Researcher: The target is a bacterial nucleotidyltransferase: MLYLTPLERALNRLKEGWTRYLAHPDDEQLRDGLIQRFEFTYELSHKTLKRFLEANSASPEEYDRMGFPDMIRSANEAGLLKSAWPQWSVFRKMRNLTSHTYNEATAKQVVATIPDFTAEAEFLLATLKERIA

The starting minibinder is: SAEERLEARVLKRRIQTLRSYASDPEFDADDLEVLADMGEEKLRNVSGISPEDRAELERMLAEVRERIREKRRRQ

Modelled complex:
Amino acid sequence: MLYLTPLERALNRLKEGWTRYLAHPDDEQLRDGLIQRFEFTYELSHKTLKRFLEANSASPEEYDRMGFPDMIRSANEAGLLKSAWPQWSVFRKMRNLTSHTYNEATAKQVVATIPDFTAEAEFLLATLKERIA
Amino acid sequence: SAEERLEARVLKRRIQTLRSYASDPEFDADDLEVLADMGEEKLRNVSGISPEDRAELERMLAEVRERIREKRRRQ
């Protein structure tokens, strides 16, 4: 059974973190917490999307072998994603940079991506809720 | 170095947040396992962390793993 509550809660915490960050943009602890919420929301979005695609495929094991770009293209063609692979490749790159956000320039680069990612995660969550209902 | 100390401090805060998620009854054991795997990978790759801090973070991650096991027993 696909369960959306962890993704929904992580997304709500990401949006809360964004609001707190905007009120105090020089606060390094708020910025780090925001980046961690992005990281968590990204991983839960990826896992939830993969679980949905597997549950709704005649060949679920195909998704175990499918590369990330092909999974994104398949999900986008199915109407599950707001954006296509080029935007998702940026999200993936920013997710990979989260281990280096002790560097301020890198941290700001990741933060700049968060509004676009939040909109994407909101679209995914809403669409999955409709498909499951 | 100063960068290594900052990295270790950031990792500590991130593992503390993961422990918070593990205590939340709405978080699924399988989803927490993905997040715990991520935290353990980061701990393996961090440099400049003291043996004492490493041991503390390992204990925190063990607590998260125990919470995951508890959630799975209820399923």

Modeller: All structures and binding outcomes here are computed predictions, not measurements.

Researcher: The first design is R14Y/Y21L/D24Q. Binder R14 contacts target D32, Q36, T98 and T101, Y21 rests on target R13 and F40, and D24 pairs with target R9 and R13. Do you estimate stronger, weaker or preserved binding?

Modeller: Weaker, by this prediction. No reliable bound arrangement emerges. Losing D24's charge or Y21's ring may contribute, but the replacements cannot be separated.

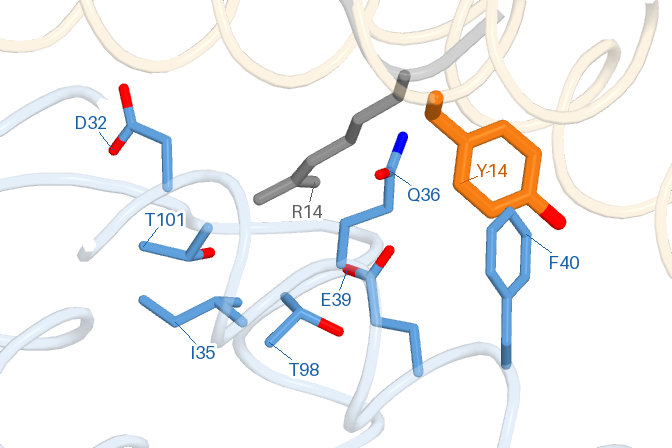
R14Y near target D32, Q36 and T101, with the old side chain gray, the new one orange and target residues blue. These views use one predicted model apiece and draw its polar contacts as dashes; some don't hold up in repeat predictions, and the text doesn't count them.

Researcher: Binder E3 touches target Y102, E26 touches T5, and D31 meets P6 and L44 while forming salt bridges with K47 and R51. What's the likely effect of E3I/E26N/D31W?

Modeller: A predicted loss in binding, with the binder's placement uncertain. Tryptophan cannot keep those salt bridges, which is one possible cause.

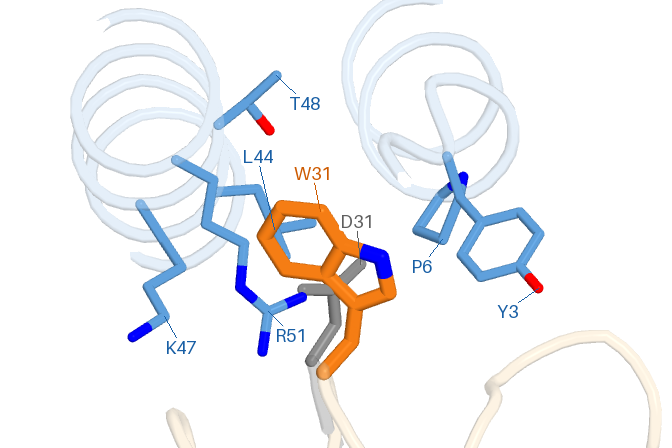
D31W near target L44, K47 and R51.

Researcher: Binder E26, V34 and L35 lie against target T5, K47 and F40, respectively. Does E26L/V34N/L35Y leave binding unchanged?

Modeller: No, predicted binding goes down, and the new contacts are unresolved. Adding polar groups to the second helix's hydrophobic face may be costly.

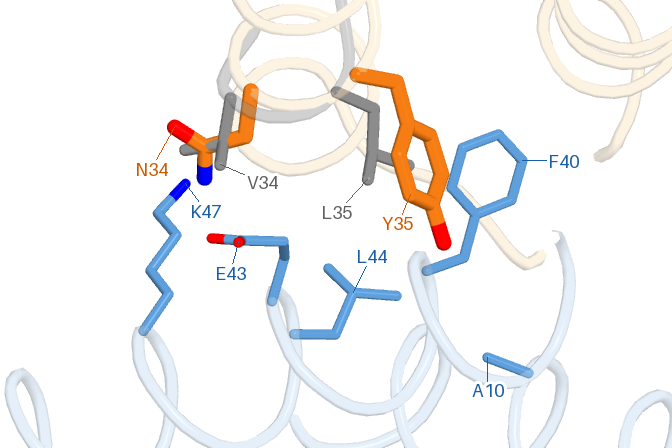
V34N/L35Y laid onto the earlier pose, near target F40 and K47.

Researcher: Binder R13 and R14 both form salt bridges with target D32. Does binding survive R13A/R14Q intact?

Modeller: No, it is predicted to weaken. Both positive charges go at once, but without a dependable structure the cause stays open.

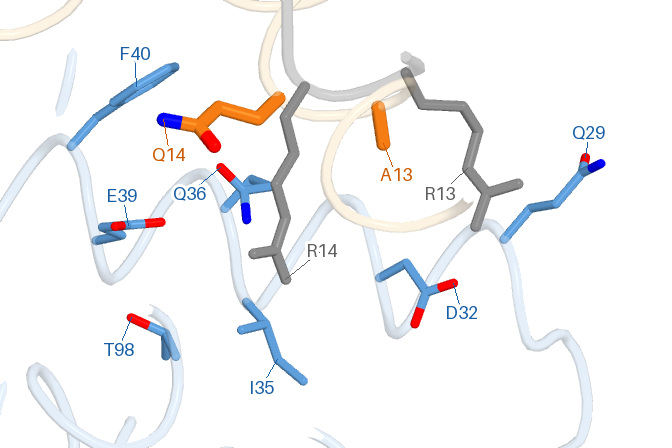
R13A/R14Q near target Q29, D32 and Q36.

Researcher: R14D/D24Q changes the binder's partners for target D32 and for target R9 and R13. What is your best estimate for binding?

Modeller: It weakens in the prediction, with no clear docking position. An aspartate could repel target D32, while glutamine gives up the loop's salt bridges.

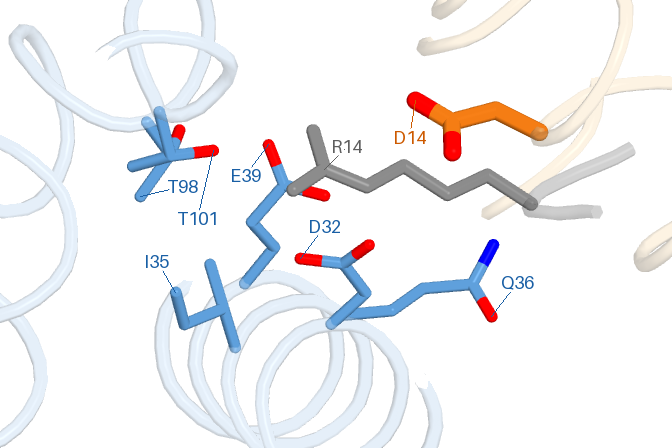
R14D near target D32, Q36 and E39.

Researcher: Binder R9 has no steady partner, D24 holds those two target arginines, and K42 pairs with target E39 near R95. What's the likely effect of R9Y/D24A/K42S?

Modeller: A loss in binding is expected. The complex is too uncertain to read, though removing two charges that complement the target could explain it.

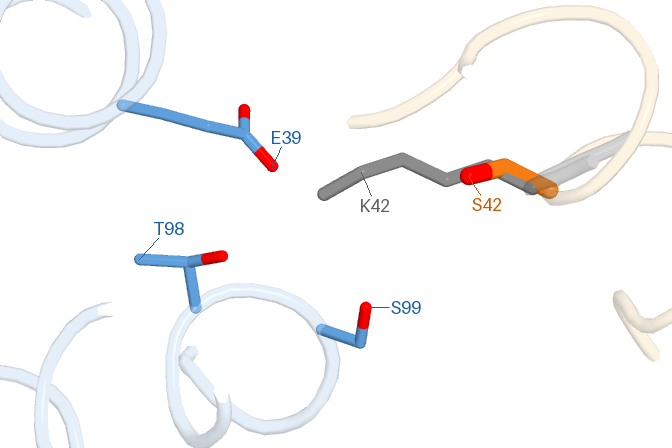
K42S laid onto the earlier pose, near target E39, T98 and S99.

Researcher: D28, in the binder's loop, only grazes target Y3, P6 and R51. Does D28T leave binding unchanged?

Modeller: Yes, about unchanged, as modelled. Threonine makes no lasting contact, suggesting this side chain contributes little. The starting sequence remains the working design.

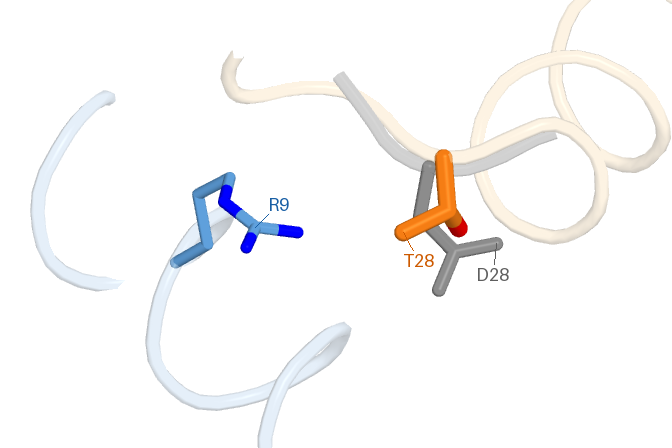
D28T near target R9, with the old binder laid onto the new pose.

Researcher: V34, on the binder's second helix, touches target K47. Does binding survive V34F intact?

Modeller: Yes, and predicted binding improves greatly, making this the working design. Phenylalanine reaches target E43 as well as K47, probably covering the carbon stretches of both charged side chains. Contacts shift on the first helix too, where binder R13 trades its salt bridge with target D32 for packing there and a hydrogen bond to Q29.

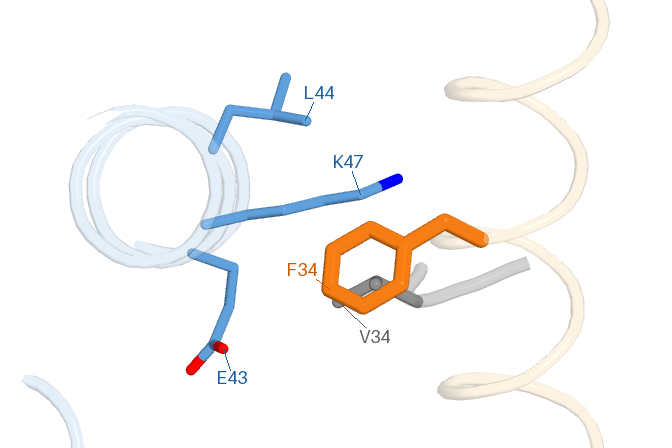
V34F near target E43, L44 and K47.

Researcher: Binder Y21 sits against target R13 and F40. Would you estimate that Y21W strengthens, weakens or preserves binding?

Modeller: Weakens it greatly, by this prediction. Tryptophan leaves both partners for target Q36, suggesting the larger ring does not fit where tyrosine sits.

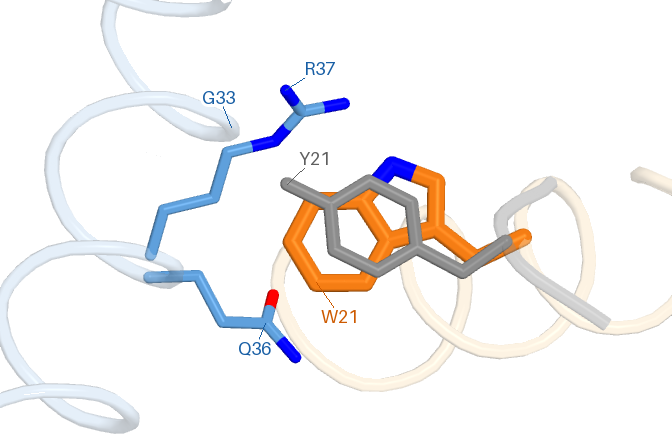
Y21W near target G33, Q36 and R37, with the old binder laid onto the new pose.

Researcher: Binder R13 contacts target Q29, D32 and G33, while binder D30 has no stable partner. What's the likely effect of R13S/D30E?

Modeller: A large predicted gain, so both enter the working design. Serine hardly reaches the target, but E30 forms salt bridges with target K47 and R51. Glutamate's extra carbon plausibly supplies the reach, although neither replacement is tested alone.

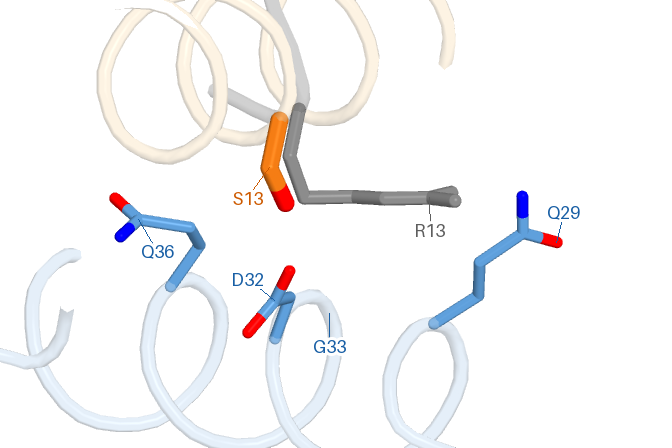
R13S near target Q29, D32 and G33.

Researcher: Binder T17 nestles against target Q36 and F40, and N45 makes no regular contact. Does T17Q/N45G leave binding unchanged?

Modeller: No, computed binding falls sharply. Q17 keeps target F40 and gains a hydrogen bond to R37, but loses Q36. The longer side chain may fit poorly, or glycine may destabilize the second helix.

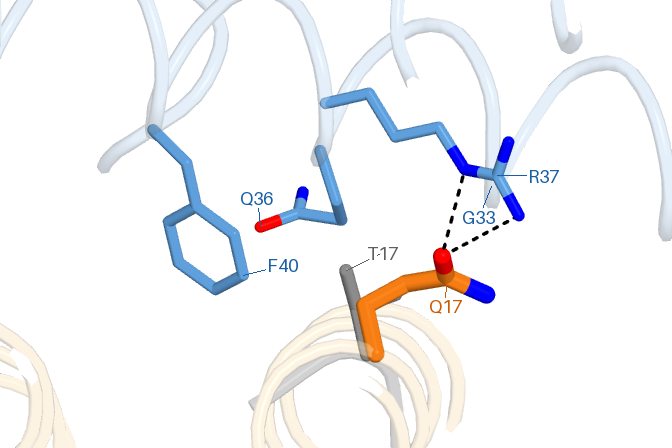
T17Q near target Q36, R37 and F40.

Researcher: Binder V10 touches target Y102, R14 now meets Q36 and F40 and pairs with E39, and E26 touches target T5 and R9. Does binding survive V10I/R14A/E26G intact?

Modeller: Yes, it is predicted to improve, and this becomes the working design. I10 spans target T101 and Y102, A14 keeps Q36, and G26 makes only glancing contact. Isoleucine's added bulk may help, and arginine at binder position 14 appears dispensable in this setting.

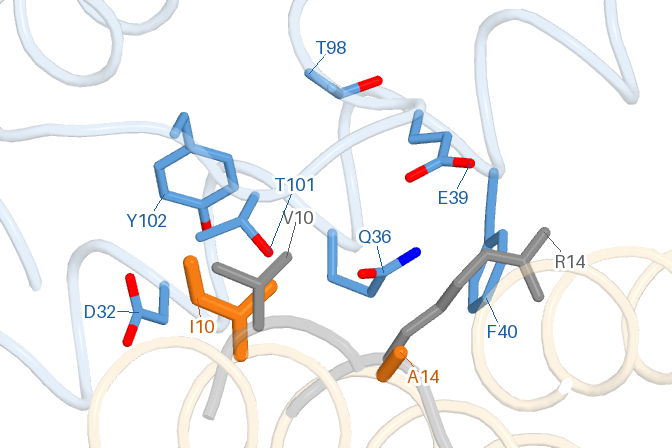
V10I/R14A near target Q36, E39, T101 and Y102.

Researcher: Binder E7 touches target T101, S20 hydrogen-bonds to target R13, and M38 covers E39, F40 and E43. What is your best estimate for E7K/S20D/M38V?

Modeller: Binding is roughly preserved, by this prediction, and the working design stays. K7 finds no steady partner, D20 only brushes target R13, and V38 retains just E43. Binder I10 gains target D32, but the contacts don't clearly explain the tie.

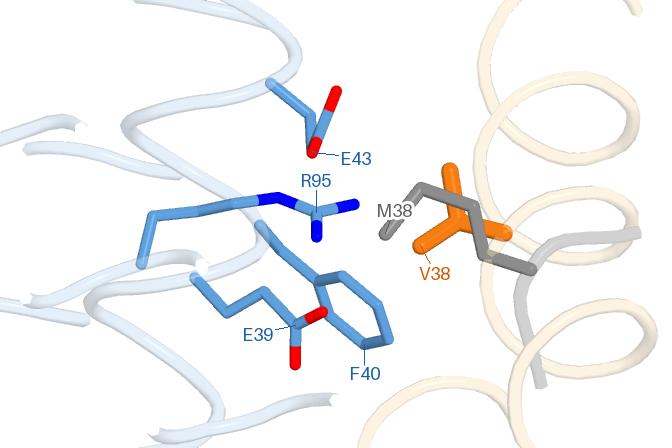
M38V near target E39, F40 and E43.

Researcher: Binder L6 and E7 both touch target T101, and M38 still covers E39, F40 and E43. What's the likely effect of L6A/E7K/M38V?

Modeller: A predicted gain, carried into the working design. A6 and K7 meet target Y102, as does binder E3, while V38 contacts F40 and E43. The previous design shares E7K/M38V, so the difference lies in adding L6A, keeping S20, or both. Alanine may let the first helix settle against Y102.

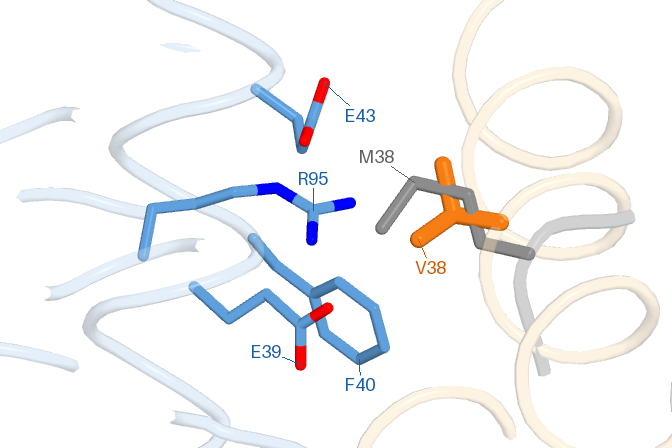
M38V among target E39, F40, E43 and R95.

Researcher: Binder K7 touches target Y102, binder R9 pairs with target E28 and D32, and L35 lies on F40 and L44. Does K7L/R9H/L35M leave binding unchanged?

Modeller: No, modelled binding drops steeply. M35 keeps both partners, but L7 and H9 scarcely reach the target, and binder E3 and A6 lose Y102. The lost salt bridges and looser first helix are plausible causes.

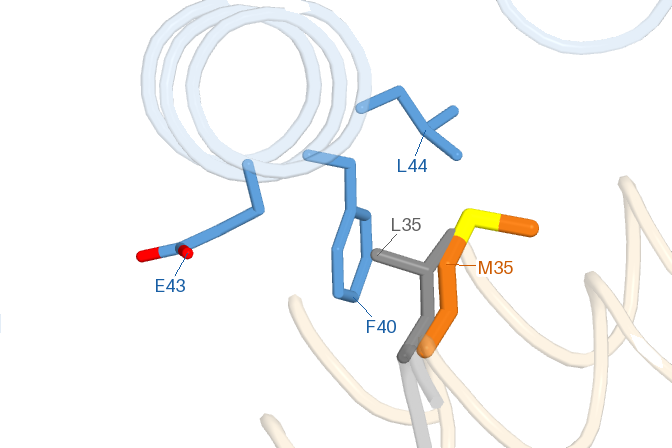
L35M near target F40, E43 and L44.

Researcher: Binder A6 meets target Y102, T17 meets Q36 and F40, and L35 meets F40 and L44. Does binding survive A6L/T17I/L35H intact?

Modeller: No, it is expected to weaken. L6 keeps target Y102, but binder E3 and K7 lose it. I17 leaves target F40 to lie on G33, Q36 and R37, and H35 trades L44 for E43. Poorer hydrophobic packing around F40 may contribute.

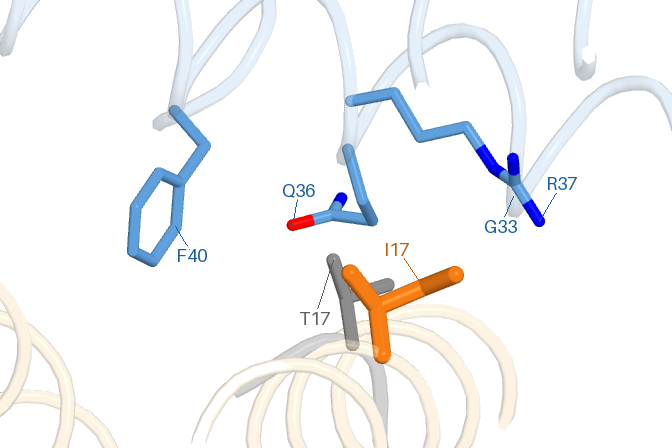
T17I near target G33, Q36, R37 and F40.

Researcher: Which design is best overall?

Modeller: The one carrying L6A/E7K/V10I/R13S/R14A/E26G/D30E/V34F/M38V, with a confidently modelled interface and far better predicted binding than the start: SAEERAKARILKSAIQTLRSYASDPGFDAEDLEFLADVGEEKLRNVSGISPEDRAELERMLAEVRERIREKRRRQ

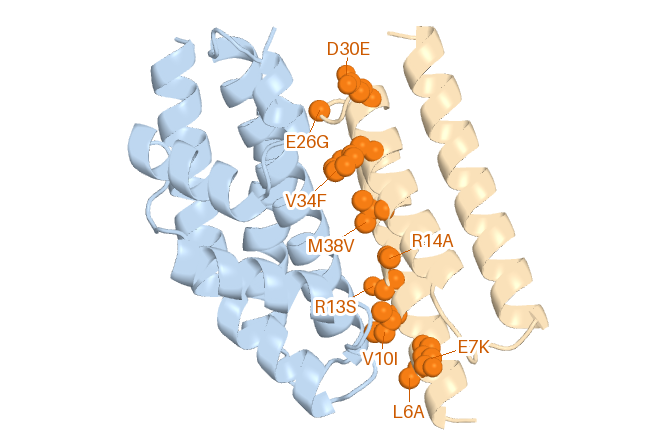
The final complex, with the target pale blue, the binder pale orange and side chains that differ from the start as orange spheres.

Researcher: What does this target want from a binder?

Modeller: The predictions favor close packing around target F40, from binder T17, L18, Y21, L35 and V38, with an aromatic F34 over target E43 and K47. V34F is the only gain traced to a single replacement.

Around that core they favor complementary charges: acidic D24 for target R9 and R13, acidic E30 and D31 for the target's K47 and R51 patch, and basic binder R9 and K42 for target E28, D32 and E39. On the first helix, small A6 and hydrophobic I10 join E3 and K7 against target Y102, while small residues suffice at binder positions 13 and 14 in this design.

They argue against tryptophan at binder position 21. Less certainly, because those replacements come in groups, they disfavor removing the charges at 9, 24, 31 or 42, enlarging T17, and putting polar side chains at 34 or 35.